# Fitting a minibinder to a sugar epimerase from Leptospira kmetyi

The site on dTDP-4-dehydrorhamnose 3,5-epimerase from Leptospira kmetyi posed a mixed chemical problem. Its β-strands offered backbone groups in need of hydrogen-bond partners, while hydrophobic side chains lay close to arginines. A binder had to cover the greasy surface without leaving polar groups stranded. All structures and binding effects described here came from computation, not measurement.

Target sequence: MVPGAVKAWKRHRRQTQNLTVPIGRVRFAIWDDREDSPTRGTVYMVELGRPDHYRRLRIPAGLWYGFCCLSPQPALIANCADLPHDPHDAELRPQDDARIPYSW

Starting binder, 76 residues: SPIDELKEIALSFLSEMAGLPEVNVDKGDEEETESVDVEFIKELIKMARSGKRSVTLTVISPEGETVVLSVPSEES

Modelled complex:
């Protein structure tokens, strides 16, 4: 088994991410842990990749997200954040964080 | 330069995004709109070209190797 195909979990305090997957196939998992959110506790899963899932994924600030490569070939993710890079804007949690109700 | 080529590749994907259906996780992942916020995407592209946004390409392999290239724009 190859458990290292996963990059999770990250949350941005201010940035919104806009992502596409022009090559390969990637599954994103997004966890809403925002205190006052009407969808708090929800895990969203979305698969992106050409040709039938070629879409723009918008991940608002405040959500935890991660992704893994589903294709047998490397995948390419293109991303543009709505603010300049700020290393203090990101928070990390371990891939296997027990508080997150999602298993990779 | 190789960085300039990667920036143009990333910007070409941003331009293509203007025509793509949006998946917005605040509204659930089954919701797909045929209308695209073209003005938002145009503004994002304008800001990326002016260096006010970062553009990132990430390659992830099924074996777990990841390469991340971030292209902070510089006026040239």

The starting binder laid its first helix across the site and paired its first and third strands with target backbone. Every substitution below was made in the binder, and each variant was compared with the reference, meaning the best design up to that point.

## 1. V25→A

Binder V25, in the loop after the first strand, rested against target I30 and Y44. The predicted effect of V25→A on binding was favorable, and this variant became the reference.

Alanine kept both contacts, added target I59 and formed a backbone hydrogen bond with target R58. The smaller side chain probably let the backbones approach closely enough to extend their pairing.

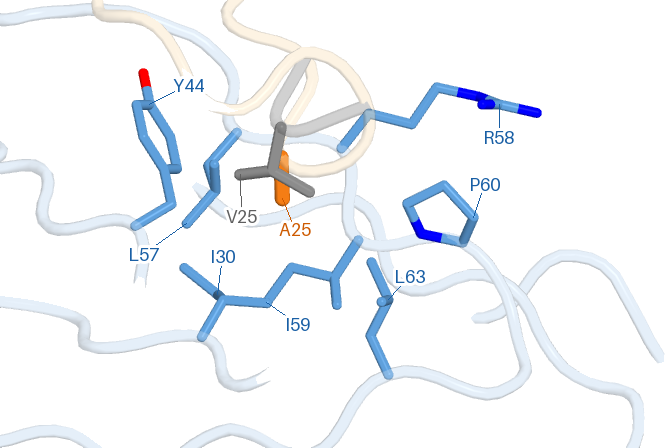
V25→A near target I30, Y44, R58 and I59, with the old side chain gray, the new one orange and target residues blue. The close-ups each come from a single predicted structure, whose polar contacts are dashed; some don't hold up in repeat predictions, and the text doesn't count them.

## 2. R53→H

Binder loop residue R53 hydrogen-bonded to the backbone of target D82 and lay against D82, L83 and P84. With R53→H applied, predicted binding was reduced, so arginine stayed.

Histidine hydrogen-bonded to the backbone of target A81, D82 and L83 but packed only against D82. The added bonds apparently did not compensate for losing arginine's reach and positive charge beside an aspartate.

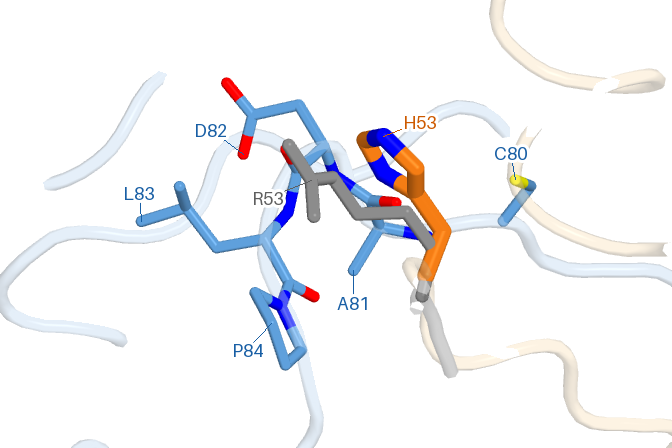
R53→H beside target A81, D82, L83 and P84.

## 3. E22→M

Binder E22, in the first strand, lay against target R56 and R58 and formed a salt bridge with R56. In the prediction, E22→M outperformed the reference and replaced it.

Methionine still touched both arginines, and binder D37 took over the salt bridge to target R56. Arginine has a hydrocarbon stem, which a flexible nonpolar side chain may cover at a lower desolvation cost than glutamate.

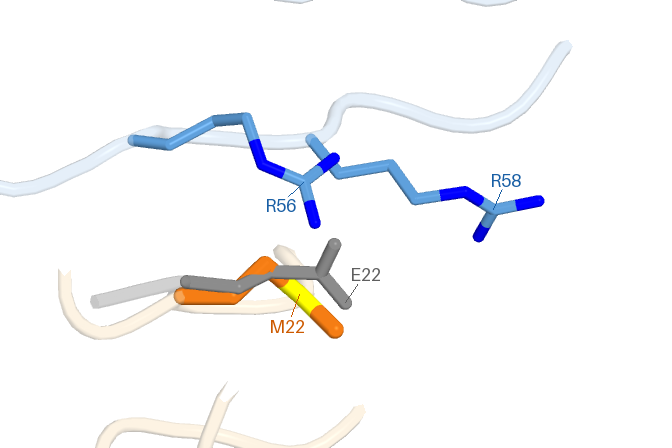
E22→M next to target R56 and R58.

## 4. K52→L

Binder K52, in a loop, only grazed target P84. K52→L was evaluated for its effect on binding, and the computed call was neutral, leaving the reference unchanged.

Leucine made the same marginal contact, so there was probably too little target surface nearby to reward a hydrophobic side chain.

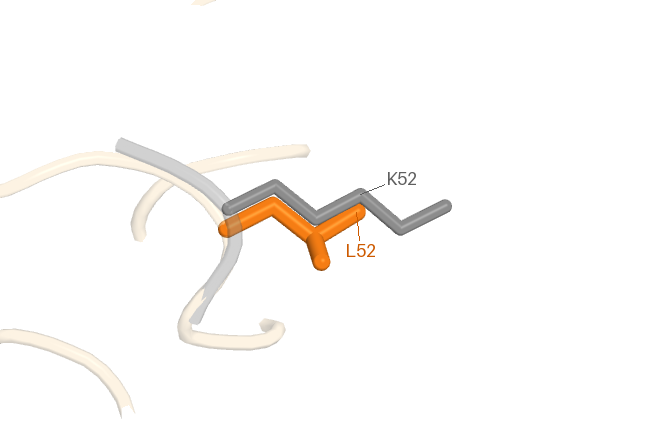
K52→L, with no target residue near enough to be drawn.

## 5. N24→G

Binder N24, in the first strand, hydrogen-bonded to target R58. With N24→G applied, binding was expected to be greatly reduced, and asparagine was kept.

Glycine hardly reached that arginine, and the salt bridge from binder D26 to target R34 also disappeared. Besides removing a hydrogen bond, glycine's flexibility may have loosened the strand.

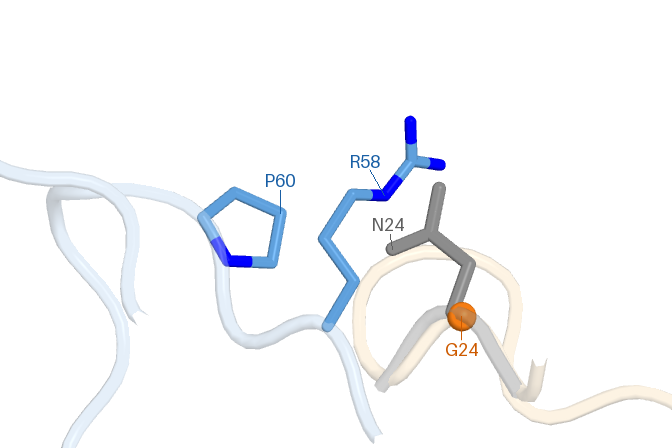
N24→G near target R58 and P60.

## 6. I60→F

Binder I60, in the third strand, contacted target A5, F67, C68 and C69 and paired with the A75 backbone. The I60→F variant underperformed the reference in predicted binding and was set aside.

Phenylalanine kept those contacts and reached target V6 and K7. Elsewhere, binder L14 lost target A78 and N79, and binder R53 lost its hydrogen bond to target D82. In this background, fitting the ring may have disturbed the wider interface.

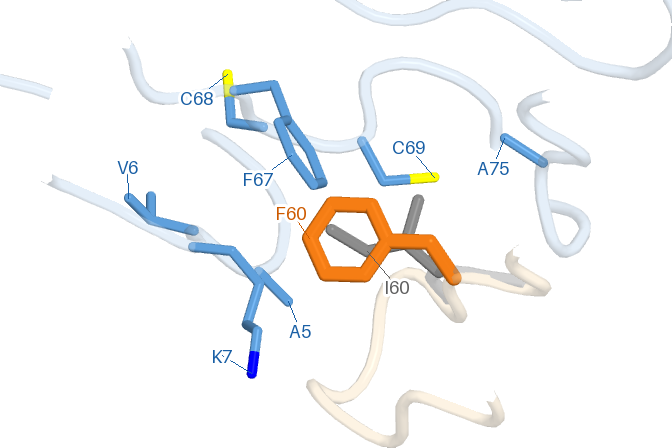
I60→F among target A5, V6, K7, F67 and C69.

## 7. F13→D

Binder F13, on the first helix, sat against target P22 and L76. The predicted effect of F13→D on binding was strongly unfavorable, and it was not adopted.

Aspartate hydrogen-bonded to target T20 and Y54 and formed a salt bridge with R50, but lost L76. Binder E16 also lost its hydrogen bond to target Y54. The new polar contacts seemed a poor exchange for an aromatic ring covering a hydrophobic patch.

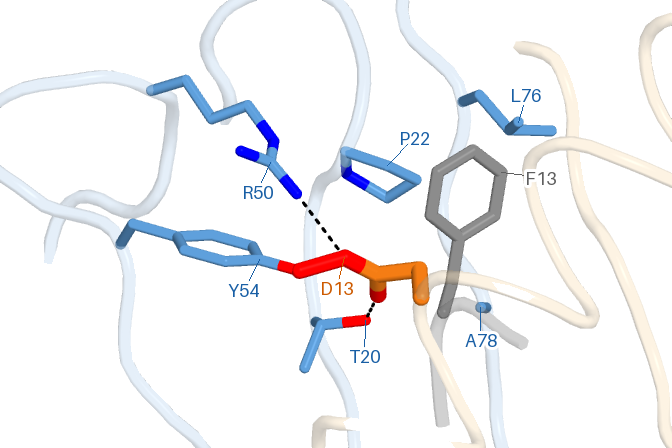
F13→D near target T20, P22, R50, Y54 and L76.

## 8. F13→Y + P62→K

Binder F13 covered target P22 and L76, while P62, in the loop after the third strand, touched target C69, P72 and Q73. With F13→Y + P62→K applied, predicted binding was enhanced, and both were carried into the new reference.

Tyrosine preserved the ring's contacts. Lysine only skimmed target G4, A5 and C69 through S71, while binder E65 gained contact with target K7. Replacing proline may have let the loop resettle, but neither substitution was tested alone, so the credit could not be divided.

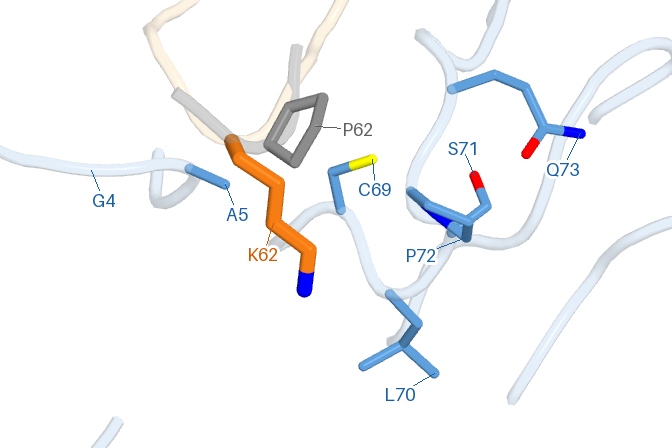
P62→K near target G4, A5, C69, P72 and Q73.

## 9. M22→E + V23→I

Binder M22 lay along target R56 and R58. Its neighbor V23 paired with their backbone and touched target Y44, R55 and L57. In the prediction, M22→E + V23→I fell far short of the reference and was dropped.

Glutamate restored its salt bridge and isoleucine kept valine's contacts, but binder N24 lost its hydrogen bond to target R58. Variant 3 made glutamate the likelier cause, although isoleucine could have contributed.

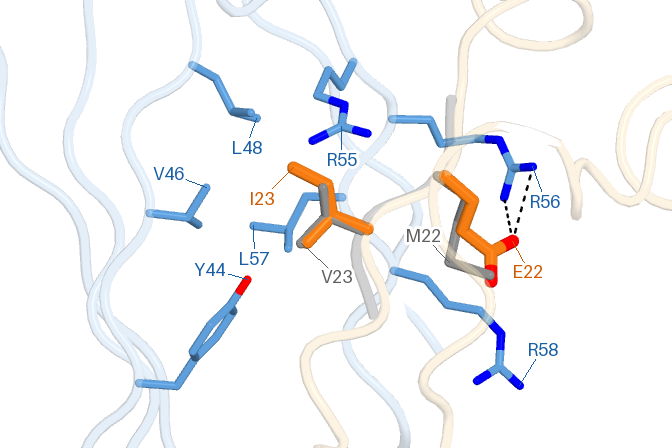
M22→E + V23→I beside target Y44 and R55 through R58.

## 10. G28→K

Binder loop residue G28 had no consistent contact with the target. For G28→K, the computed effect on binding was neutral, and glycine stayed.

Lysine touched target P38 but brought a positive charge near target R34. A small packing gain and some repulsion may have cancelled, or both may have mattered little.

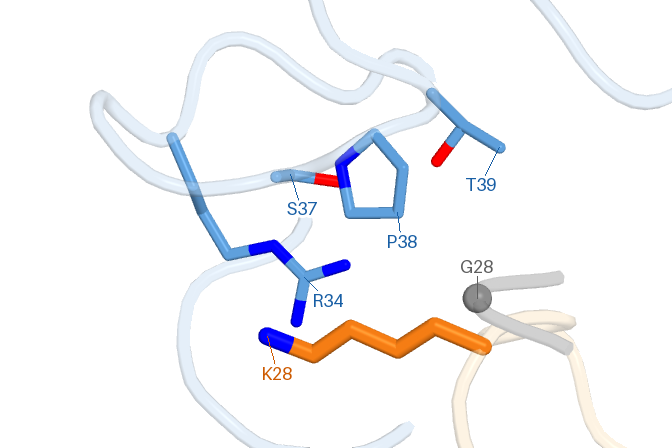
G28→K near target R34, P38 and T39.

## 11. M22→E + I60→F

Binder M22 covered target R56 and R58, and I60 sat against target A5 and F67 through C69. With M22→E + I60→F applied, modelled binding was sharply reduced, and the pair was rejected.

The salt bridge to target R56 returned and the ring reached target V6 and K7, while binder L14 again lost target A78 and N79. Each new residue had fared worse in an earlier comparison, so this variant alone could not assign the blame.

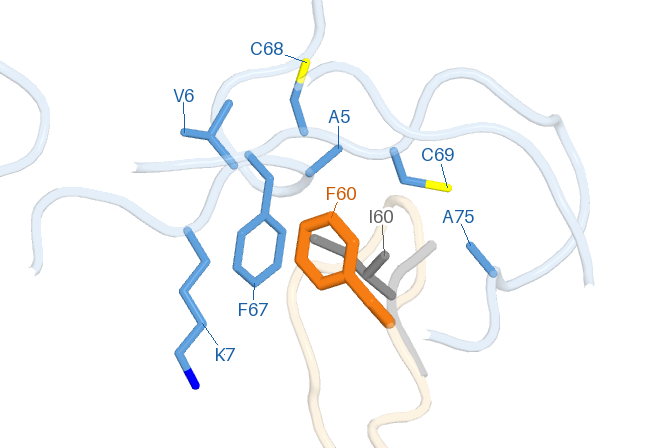
I60→F against target A5, V6, K7, F67 and C69.

## 12. L14→P

Binder L14, on the first helix, packed against target A78, N79 and C80. L14→P trailed the reference by a wide margin in predicted binding and was discarded.

The binder shifted its pose, placing proline against target T20, Y54 and R55. Binder Y13 left target P22 and L76, and binder E16 lost its salt bridge to target R50. Proline lacks a backbone NH, so it probably distorted the helix as well as removing a hydrophobic anchor.

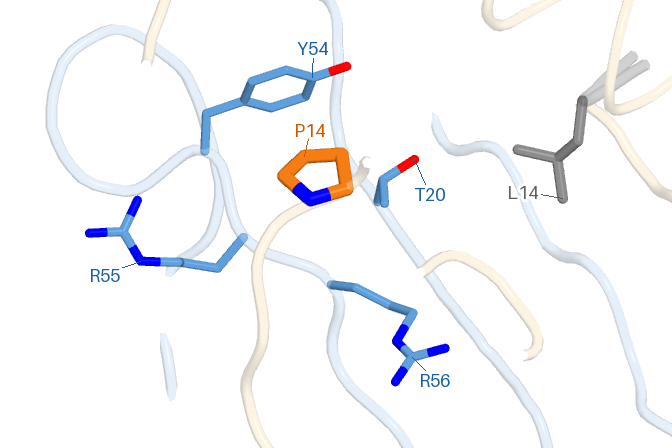
L14→P in superimposed binders, near target T20, Y54, R55 and R56.

## 13. I60→F

Binder I60 still contacted target A5 and F67 through C69, now in a reference carrying Y13 and K62. I60→F was evaluated in this background, and the predicted effect on binding was neutral, so isoleucine remained.

The ring added target V6, K7 and I77, and binder L14 kept its contacts. Tolerance for the ring seemed to depend on the rest of the binder, though the extra bulk brought no advantage. This result also pointed to M22→E as the main liability in variant 11.

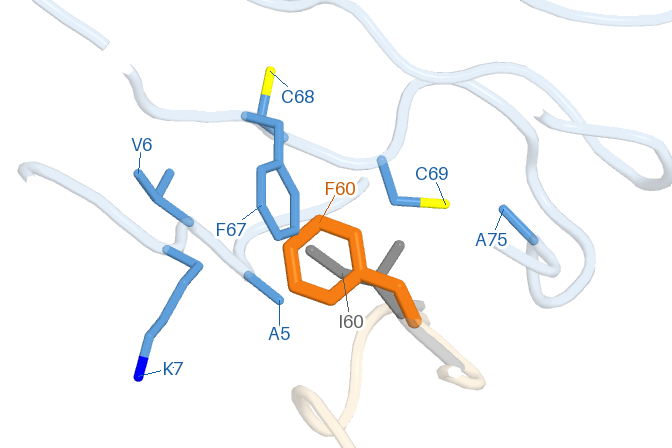
I60→F beside target A5, K7, F67, C69 and A75.

## 14. P21→T

Binder P21, just before the first strand, formed a backbone hydrogen bond with target R56. With P21→T applied, predicted binding was weaker, and proline was retained.

Threonine made the same bond, so the contacts did not explain the loss. Proline's rigidity may have helped hold the backbone in position for pairing.

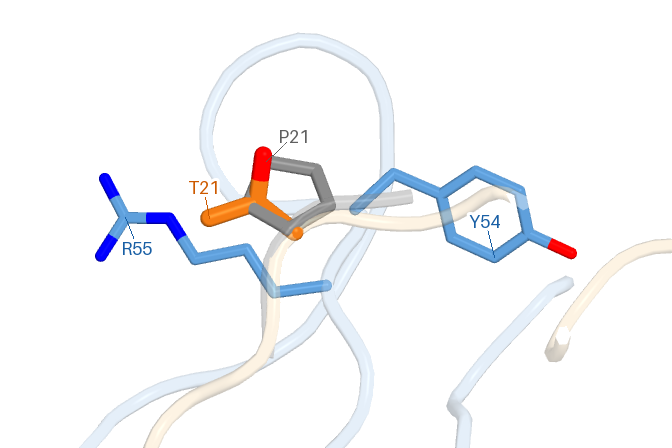
P21→T near target Y54 and R55.

## 15. M22→E + I41→F

Binder M22 touched target R56 and R58, and I41, on the second helix, also leaned on target R56. The M22→E + I41→F variant was predicted to perform far below the reference and was not kept.

Phenylalanine added target N18 and glutamate regained its salt bridge, but binder N24 again lost its hydrogen bond to target R58. Every return to glutamate had now fared badly, which implicated it and left the effect of I41→F unresolved.

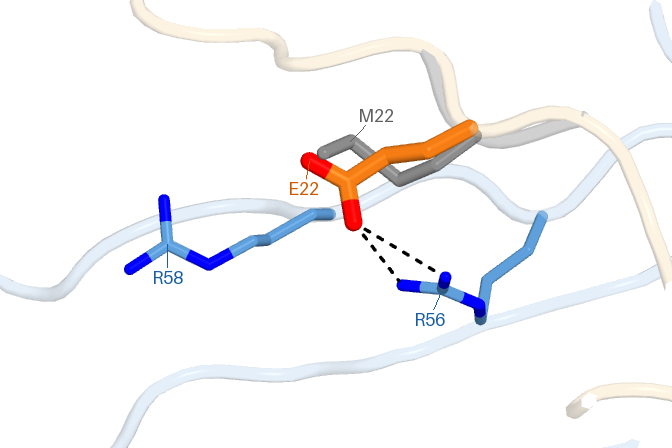
M22→E alongside target R56 and R58.

## 16. Y13→Q

Binder Y13 rested its ring on target P22 and L76. The computed call on Y13→Q was strongly unfavorable for binding, so tyrosine stayed.

The variant could not be placed reliably on the target, leaving its contacts unknown. Together with F13→D, it suggested that this patch needed a large hydrophobic face, which even an uncharged polar side chain could not supply.

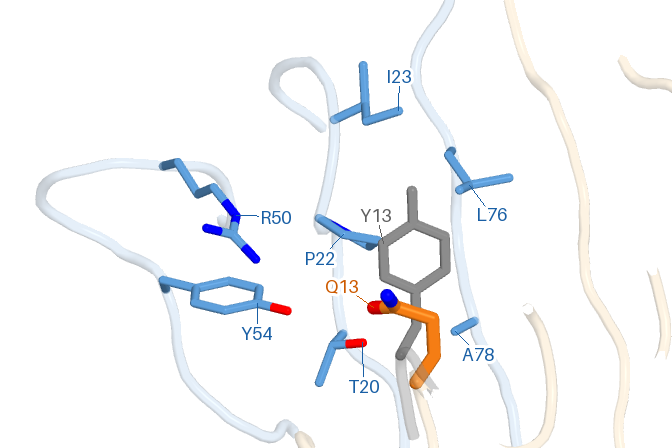
Y13→Q near target T20, P22, Y54 and L76.

## 17. A25→W

Binder A25 touched target I30 and I59 and hydrogen-bonded to the R58 backbone. With A25→W applied, binding was expected to be reduced, and alanine was kept.

Tryptophan spread over target I30, D32, Y44, P60 and L63, but the backbone bond disappeared, as did the links from binder N24 and D26 to target R58 and R34. Like valine, it was probably too bulky to allow close pairing.

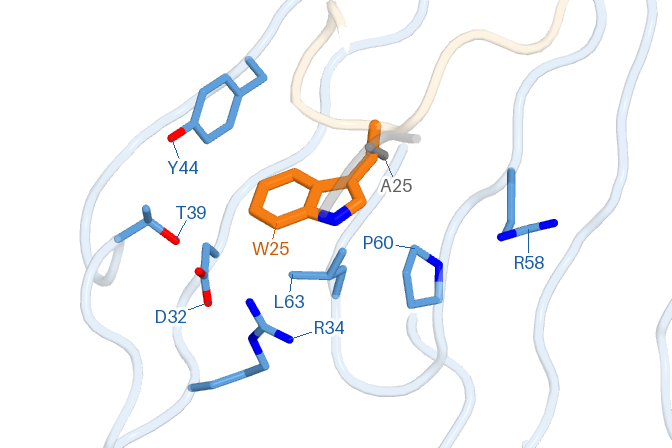
A25→W among target D32, Y44, R58, P60 and L63.

## 18. L14→E

Binder L14 lay on target A78, N79 and C80. In predicted binding, L14→E badly underperformed the reference and was rejected.

No dependable pose emerged, so any explanation was tentative. Glutamate suits a helix far better than proline does, which suggested that leucine's nonpolar side chain mattered in its own right. Burying a carboxylate here was probably costly.

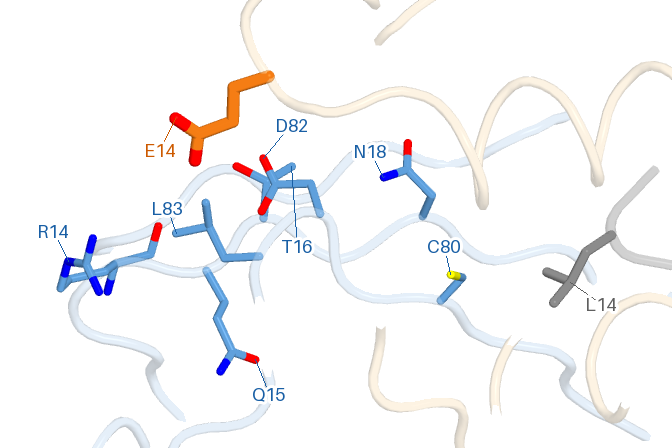
L14→E, overlaid on the reference pose, near target N18, C80 and D82.

## What the predictions favored at this site

The best design was variant 8, carrying F13→Y + E22→M + V25→A + P62→K. It was predicted to bind far better than the starting binder, and its interface was modelled with confidence.

Final binder: SPIDELKEIALSYLSEMAGLPMVNADKGDEEETESVDVEFIKELIKMARSGKRSVTLTVISKEGETVVLSVPSEES

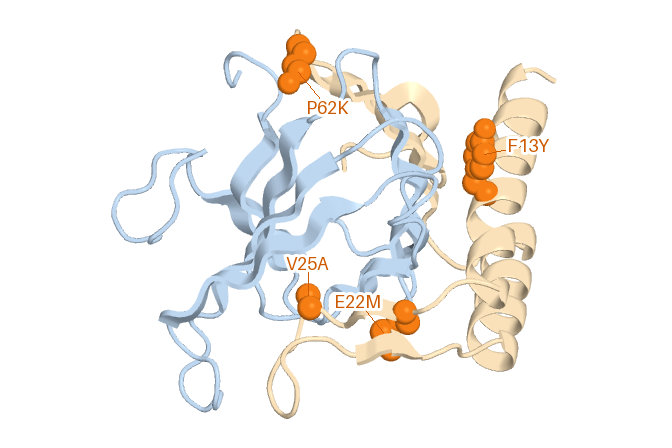
The final complex, with the target pale blue, the binder pale orange and side chains that differ from the start as orange spheres.

On the binder's first helix, the predictions favored an aromatic ring at position 13 over target P22 and L76, and leucine at 14 against target A78 through C80. Around the first strand, they favored proline at 21, methionine at 22 across target R56 and R58, asparagine at 24 to hydrogen-bond with R58, and a small residue at 25 to permit backbone pairing.

The binder's third strand paired with target A75, I77 and N79, and isoleucine was sufficient at position 60. Arginine was preferred to histidine at binder position 53, beside target D82. Binder positions 28 and 52 were indifferent to the changes tried, and lysine at 62 was supported only together with Y13.

The predictions argued against acidic or small polar replacements for the helix anchors, proline at binder position 14, glycine at 24 and bulk at 25. They also disfavored glutamate at 22 despite its salt bridge. Overall, they favored hydrophobic cover and close backbone pairing over extra contacts gained at the expense of either.